The surface that the binder covered was built mainly from strands, bordered by loops and a short stretch of helix, and it mixed nonpolar side chains with polar and charged ones. It belonged to a bacterial DUF2185 domain-containing protein, of which the sequence here may be a single domain.

Target sequence: MKLNDESDNKPVITTRYVLDANSLITYVVYDEDGDWQFFSDEDITESDACVVSVKQILELDDSLNELDLKPGQAAERSDADAPWQTIKQKSSRNNSFAEDDEN

The binder was a nanobody, with three variable loops (CDR1, CDR2 and CDR3) on a supporting framework.

Starting sequence: QVQLVESGGALVQPGGSLRLSCAASGRTSSISIMRWYRQAPGKEREWVAYIDLNTDTKLYEDSVKGRFTISRDDARNTVYLQMNSLKPEDTAVYYCAATSLRRRNAISYWGQGTQVTVSS

Structure prediction before any mutation:
């Protein structure tokens, strides 16, 4: 799925650091549910989550226009000048594999 | 864990109105985003409306914008979908979902769905 092919008003998930602090987006997820998620390098909690539109997130960073991800893939980069590198989504996001102890 | 129970689905005539409810229980303080989806027979599940519980931002799919309204009641841990000017094309099972975001990961919880039928 290309981010550019999504409807302008489709909701995406990001953080208050990206929106309010202009933190660089360094990690992007396209998950198995078809949700796009955009993160910077800060540690986050539940209260840091924000929903914006595809149009809004594309306005923040032109490099996002090149993203083309399959469900369960992610992309990361080390800095603003580095190219995006496609990877598998990091870690244990899966209802079948929900961690019971680190709960 | 978070449990979600949808209610309010019914048979309604075209042009009618209906209010769906999604009651959340369990570890509800971890929920950042509430969502409504729908799935019509033979179609893929599609998003309908989102609400960001941190900022109160609301987003709607184009075909429902102006007709559907998402709202919340924090005291009851409940989110609503007010559906006005209903059309046969709105016939679907409506699902509620809740999202918890942590450590660059999103965990989603899904309800079992409630049937909405718009037919004369």
């Amino acid at each position: 799925m290309k981010l550019n092919d999504e409807s302008d008003n489709k909701p995406v998930i990001t953080t208050r650091y990206v929106l309010d602090a202009n933190s660089l987006i360094t990690y992007v997820v396209y998950d198995e549910d078809g949700d796009w998620q955009f993160f910077s390098d800060e540690d986050i909690t539940e209260s840091d989550a924000c929903v914006v539109s595809v149009k809004q997130i594309l306005e923040l960073d032109d490099s996002l226009n090149e993203l083309d991800l399959k469900p369960g893939q992610a992309a990361e980069r080390s800095d603003a000048d580095a190219p995006w590198q496609t990877i598998k989504q990091k870690s244990s996001r899966n209802n079948s594999f929900a961690e019971d102890d680190e709960n | 864990q978070v449990q979600l129970v949808e209610s309010g689905g019914a048979l309604v005539q075209p042009g009618g109105s209906l209010r769906l409810s999604c009651a959340a229980s369990g570890r509800t303080s971890s929920i950042s985003i509430m969502r409504w989806y729908r799935q019509a027979p033979g179609k893929e599940r599609e998003w309908v409306a989102y609400i960001d519980l941190n900022t109160d931002t609301k987003l709607y799919e184009d075909s429902v914008k102006g007709r559907f309204t998402i709202s919340r009641d924090d005291a009851r841990n409940t989110v609503y979908l007010q559906m006005n000017s209903l059309k046969p094309e709105d016939t679907a099972v409506y699902y509620c979902a809740a999202t918890s975001l942590r450590r660059r990961n999103a965990i989603s919880y899904w309800g079992q769905g409630t049937q909405v039928t718009v037919s004369s």

All structures and outcomes were predicted by a computer model, and none was tested experimentally. Numbering runs sequentially along each chain, not by an antibody scheme. Each mutant was made from, and compared with, the best design up to that point, called the working design.

The first mutant changed L to Y at position 59 in CDR2, where the leucine rested against target P11. The edit was predicted to be harmless, but brought no gain and was not kept. Tyrosine also reached target V51 and V52 and hydrogen-bonded to the V51 backbone, while binder Y60 lost its backbone hydrogen bond to target N9. Gain and loss may have cancelled.

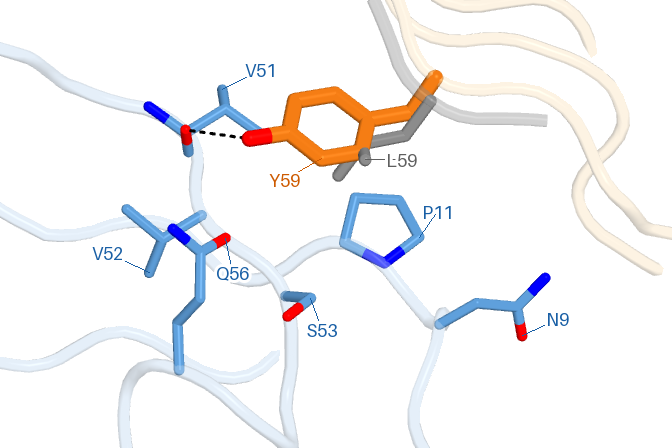
L to Y at position 59 near target P11, V51 and V52, with the old side chain gray, the new one orange and target residues blue. Only one of the repeated predictions is pictured each time, with dashes for its possible hydrogen bonds; the text follows the consensus of the predictions, so the two can differ.

D to M at position 52 was paired with R to K at position 104. The CDR2 aspartate had touched target C50 and V51 and hydrogen-bonded to the V51 backbone, and the CDR3 arginine had lain against target Y27 and F39 with a salt bridge to D41. Predicted affinity hardly moved, so the working design stood. Methionine kept the packing without the hydrogen bond. Lysine kept arginine's partners and added a hydrogen bond to the target S40 backbone, suggesting that either long, positive side chain suited this spot.

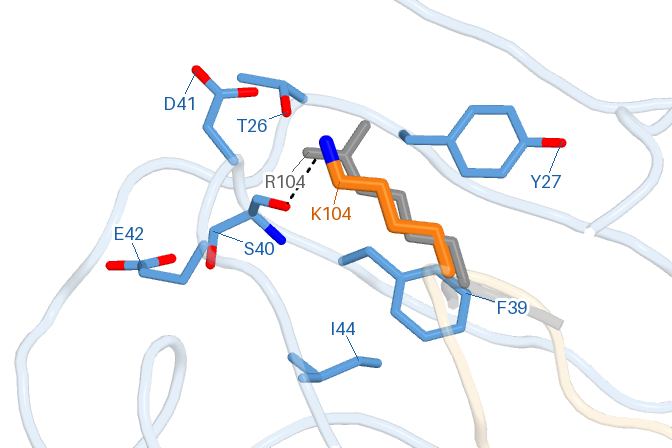
R to K at position 104, with target Y27, F39, S40 and D41.

Next came Y to M at position 50 and N to W at position 105. In CDR2, the tyrosine had contacted target P11 and hydrogen-bonded to D35; in CDR3, the asparagine had only grazed target Q37, F39, Q89 and S92. This mutant came out behind in the prediction. Methionine met target P11 and V51, and tryptophan met Q89 and S91. The missing hydrogen bond was a plausible cost, though tryptophan's bulk could also have been responsible.

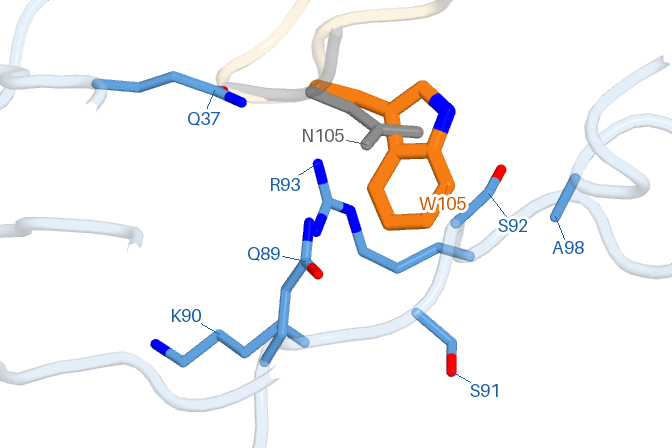
N to W at position 105, with target Q37, Q89, S91 and S92.

N to V at position 105 replaced the same loosely engaged asparagine on its own. Predicted affinity increased, and the mutant became the working design. Valine merely brushed target N95, so the contacts did not explain the gain. Its branched side chain might have restricted the loop to a useful shape.

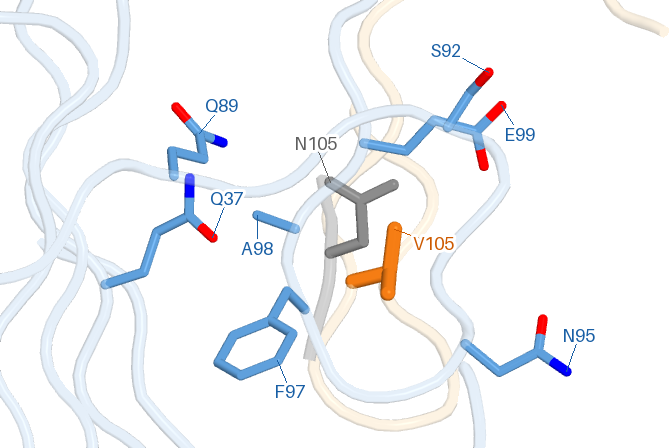
N to V at position 105, with target Q89, S92 and N95.

L to W at position 53 altered a CDR2 residue that had no lasting contact with the target. The edit was predicted to be harmful. Tryptophan found no partner either, while binder N54 lost its hydrogen bond to the target E46 backbone and binder L101 left target I13. The large ring may have disturbed the loops indirectly.

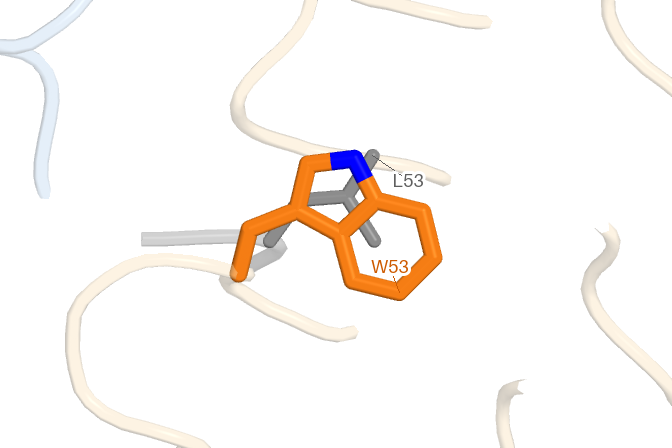
L to W at position 53, with no target residue near enough to be drawn.

Another mutant combined S to N at position 30 with L to R at position 101. The CDR1 serine had touched target E46. The CDR3 leucine had sat among target I13, F39, I44 and A49, its backbone hydrogen-bonded to that of E46. The pair came out far behind in the prediction, and the binder could no longer be placed reliably. Forcing a charge into a nonpolar patch was the likeliest cause, although the edits were not separated.

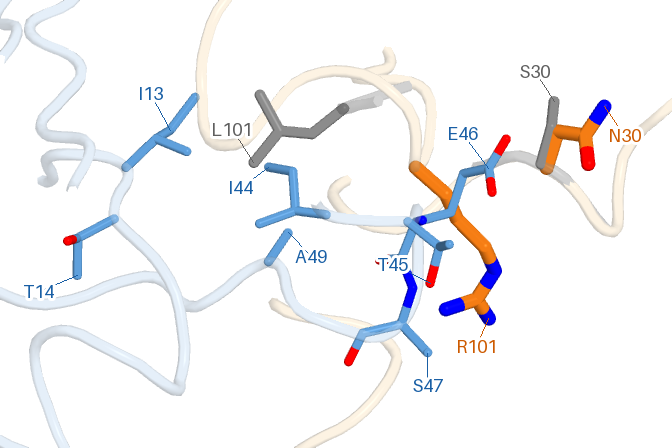
L to R at position 101 and S to N at position 30, laid onto the earlier design's pose beside target I13, I44, E46 and A49.

L to D at position 101 then replaced that leucine again, together with N to S at position 54. This CDR2 asparagine had touched target S47 and hydrogen-bonded to the backbones of E46 and A49. Predicted affinity decreased sharply, again without a dependable binding pose. Both mutants carried a second edit, but similar results with opposite charges suggested that the patch around target I13 and F39 could not repay the cost of stripping water from a charged group.

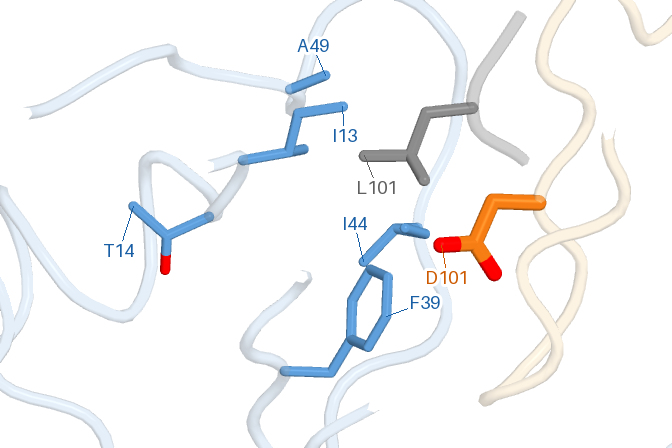
L to D at position 101, with target I13, F39, I44 and A49.

S to R at position 30 and V to M at position 105 replaced the serine beside target E46 and the valine that skimmed target N95. The result was expected to be a weaker binder. Yet arginine formed a salt bridge with target E46, and methionine settled against S92, so the new contacts did not account for the decline. Exposed salt bridges often add little, and valine's advantage may have been lost.

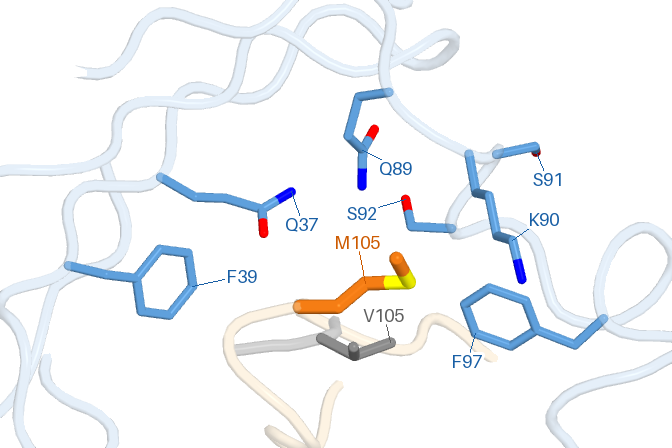
V to M at position 105, with target Q89, S91 and S92.

Y to S at position 50 came with I to A at position 107. The tyrosine by now contacted target P11 and V51 as well as hydrogen-bonding to D35, whereas the CDR3 isoleucine had no regular target partner. Together the edits were predicted to be very harmful. Serine retained only target P11, and alanine made no steady contact. As with methionine at position 50, losing the ring and its bond to target D35 offered an explanation, though the isoleucine might also have supported its own loop.

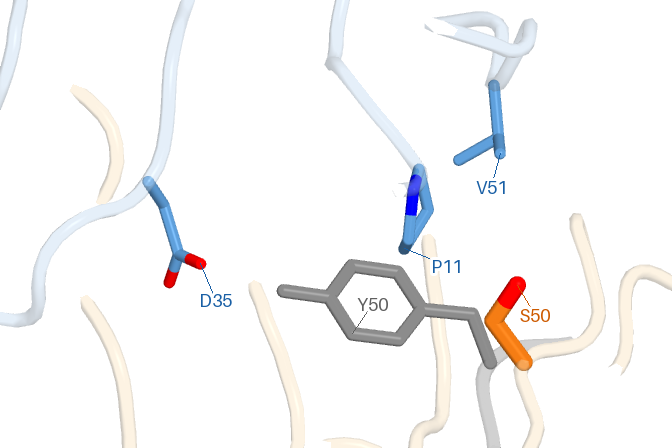
Y to S at position 50, with target P11, D35 and V51.

D to A at position 52 trimmed the aspartate that touched target C50 and V51 and bonded to the V51 backbone. The mutant came out level in the prediction and was not carried forward. Alanine touched only target V51, binder S30 left target E46, and binder N54 lost its bonds to the target E46 and A49 backbones. These interactions apparently contributed little on balance.

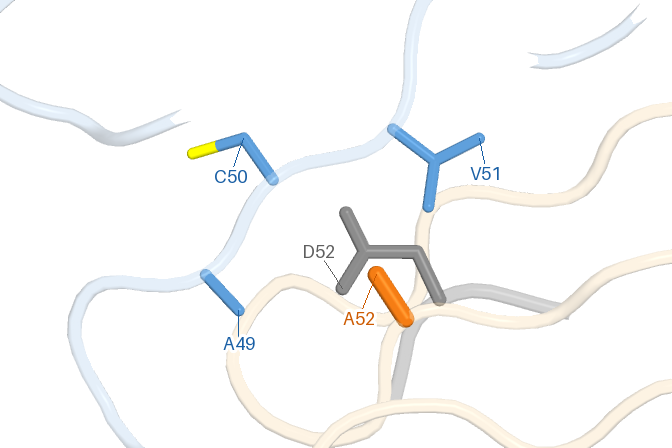
D to A at position 52, with target A49, C50 and V51.

The same aspartate changed in a mutant carrying D to L at position 52 and S to F at position 32, where the CDR1 serine had hydrogen-bonded to the target E46 backbone. Predicted affinity decreased. Leucine touched target V51, phenylalanine lay against I13 and A49, and the binder shifted, trading several contacts elsewhere. Since position 52 had tolerated other residues, suspicion fell on phenylalanine, which gave up the hydrogen bond and may have crowded binder L101.

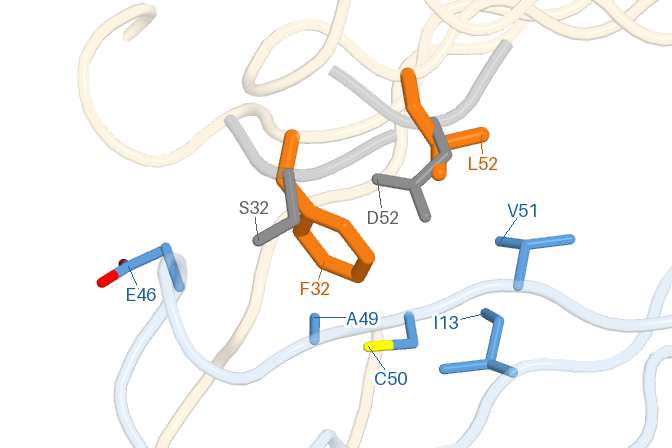
S to F at position 32 and D to L at position 52, with target I13, E46, A49 and V51.

In CDR1, I to L at position 33 reshaped a side chain resting on target I13 and V51. This edit was predicted to be harmless, and the working design stayed as it was. Leucine met the same residues, so nonpolar character and size probably mattered more than the point of branching.

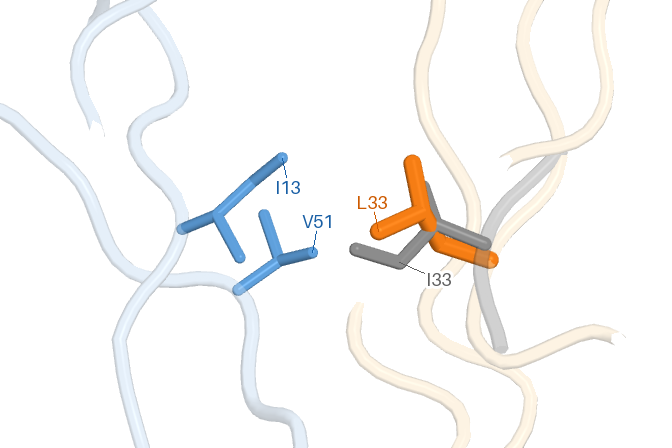
I to L at position 33, with target I13 and V51.

D to S at position 52 and I to V at position 107 shortened the aspartate beside target C50 and V51 and the isoleucine that lacked a steady partner. Predicted affinity was about the same, and neither edit was kept. Serine touched target V51, and valine remained unengaged. Binder R104 gained target F97, while binder Y50 and L101 lost target V51 and I13, respectively. Position 52 again appeared permissive.

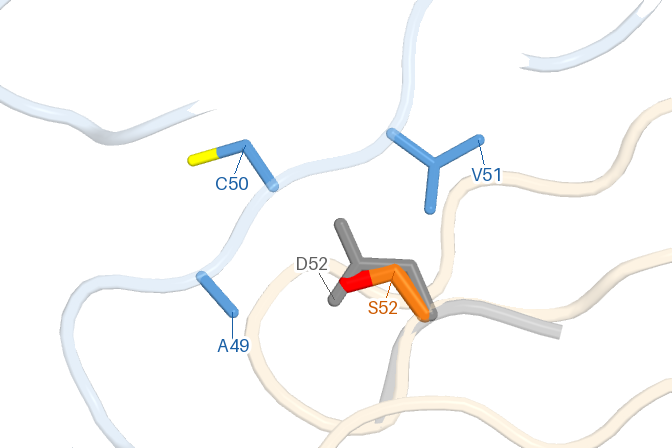
D to S at position 52, with target A49, C50 and V51.

Within CDR3, T to K at position 99 accompanied L to I at position 101. Threonine had scarcely reached target I13, while leucine occupied the patch of target I13, F39, I44 and A49. This mutant came out ahead in the prediction and became the working design. Lysine lay against target I13 and D35 and formed salt bridges with D31, D33 and D35, and binder R35 gained a bridge to target D33. Isoleucine kept leucine's contacts except target I44, and binder Y50 lost target V51. Placing a positive charge in the acidic cluster was the likely benefit, though neither edit was made alone.

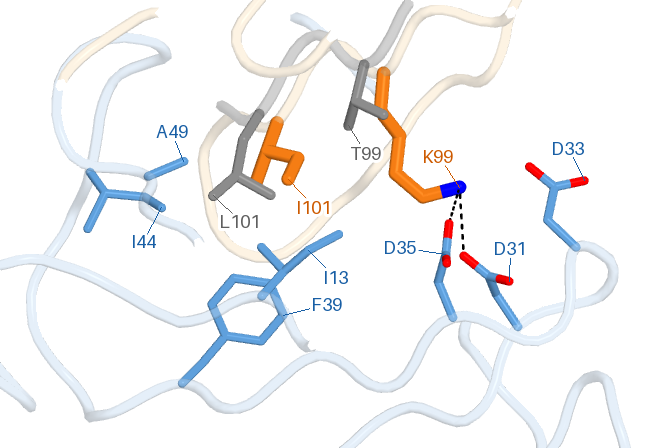
T to K at position 99 and L to I at position 101, with target I13, D31, D33, D35 and F39.

S to M at position 32 removed the hydroxyl of the serine bonded to the target E46 backbone. The mutant was expected to bind more weakly. Methionine touched target E46 and A49 but made no hydrogen bond. Together with the phenylalanine mutant, this suggested that extra packing could not replace a small polar residue here.

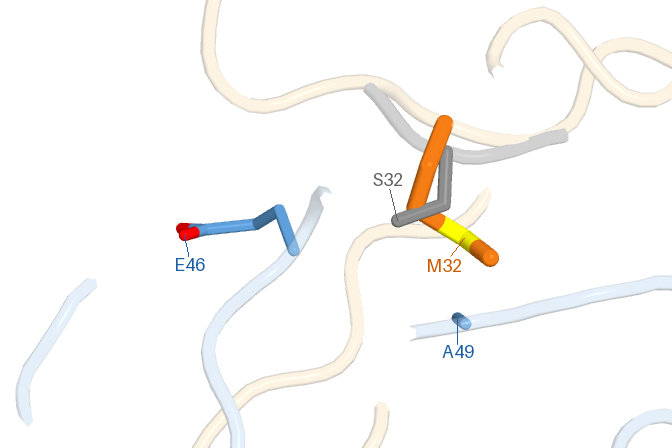
S to M at position 32, with target E46 and A49.

R to N at position 35 replaced the CDR1 arginine that formed salt bridges with target D33 and D35. Predicted affinity was essentially unchanged, and arginine stayed. Asparagine had no persistent target contact, while binder I107 picked up target F97. With binder K99 already serving the acidic cluster, a second positive charge may have been dispensable.

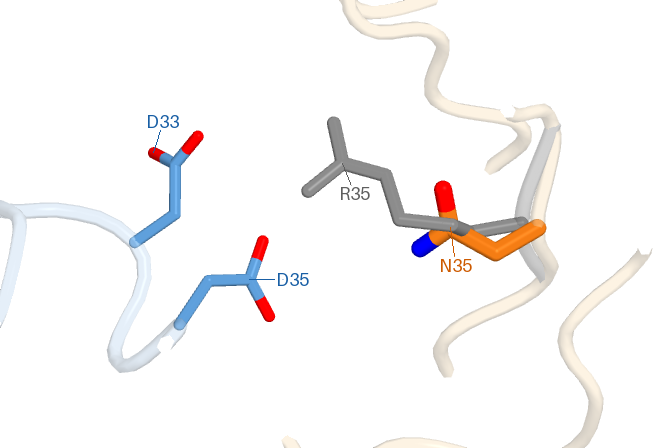
R to N at position 35, with target D33 and D35.

K to P at position 99 replaced the lysine that touched target I13 and paired with D31, D33 and D35. The outcome was a much weaker predicted binder. Proline kept only target I13, and among several changes elsewhere, binder R35 lost its bridge to target D33. This supported a role for lysine's charge, although proline could also have distorted the backbone.

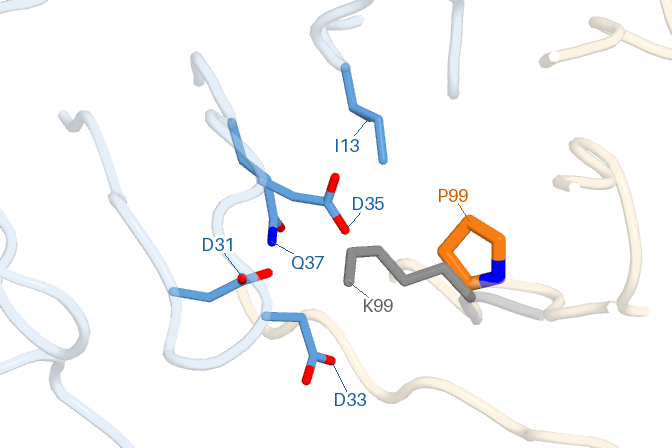
K to P at position 99, with target I13, D31, D33 and D35.

D to A at position 52 returned alongside R to G at position 103. The aspartate still contacted target C50 and V51, and the CDR3 arginine had a salt bridge to target D43 and a backbone-to-backbone hydrogen bond with I44. The pair was predicted to be helpful, and both edits entered the working design. Glycine kept the backbone bond without the bridge, and alanine touched target V51. Binder L59 gained target V51 and V52, while binder N54 lost its bonds to target E46 and A49. Alanine had been neutral in an earlier design, hinting that glycine let the loop settle more comfortably, but the edits may have acted together.

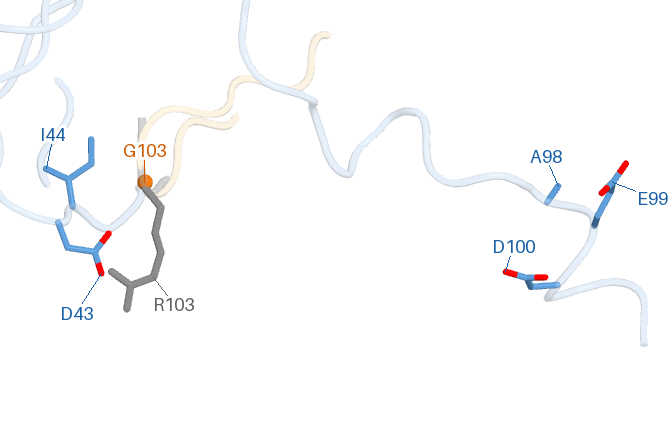
R to G at position 103, with target D43 and I44.

S to T at position 30 was combined with A to G at position 106. The serine had rested on target E46, and the CDR3 alanine had lightly met target Q37 and N94. The mutant came out neither ahead nor behind in the prediction and was set aside. Both new residues made only glancing contacts, and the pose shifted. Binder S32 bonded to the side chain of target E46 instead of its backbone, one of several exchanges that seemed to balance.

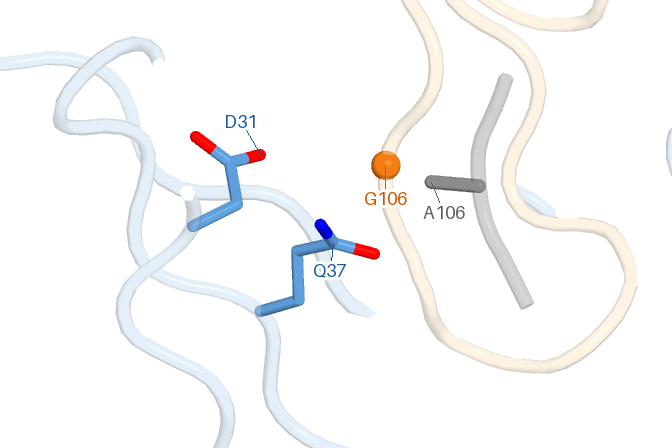
A to G at position 106, with target D31 and Q37.

The best design overall therefore carried D to A at position 52, T to K at position 99, L to I at position 101, R to G at position 103 and N to V at position 105. It came out far ahead of the start in the prediction, with a confidently modelled interface.

Final sequence: QVQLVESGGALVQPGGSLRLSCAASGRTSSISIMRWYRQAPGKEREWVAYIALNTDTKLYEDSVKGRFTISRDDARNTVYLQMNSLKPEDTAVYYCAAKSIRGRVAISYWGQGTQVTVSS

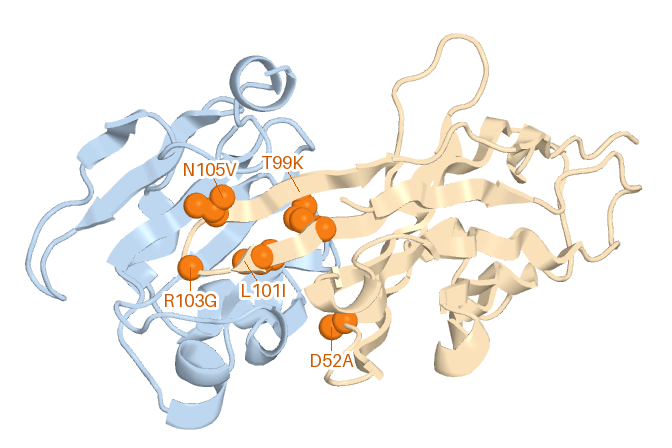
The whole final complex, with the target pale blue, the binder pale orange and side chains that differ from the start as orange spheres.

The predictions favored a binder that matched two neighboring features of this target: lysine at position 99 for the acidic cluster of target D31, D33 and D35, and isoleucine or leucine at position 101 for the nonpolar patch of target I13, F39 and A49. Around these, they favored tyrosine at position 50, spanning target P11 and D35, and a small hydrogen-bonding serine at position 32 beside target E46. Either isoleucine or leucine served at position 33, and either arginine or lysine at position 104. Valine at position 105 was preferred, as was glycine at 103 with alanine at the otherwise tolerant position 52, perhaps through loop shape.

The changes to avoid, some inferred only from paired edits, were a charge at binder position 101, proline at 99, bulky residues at 32, tryptophan at 53 and loss of the tyrosine at 50. Simply adding contacts around the rim of the site did not reliably increase predicted affinity.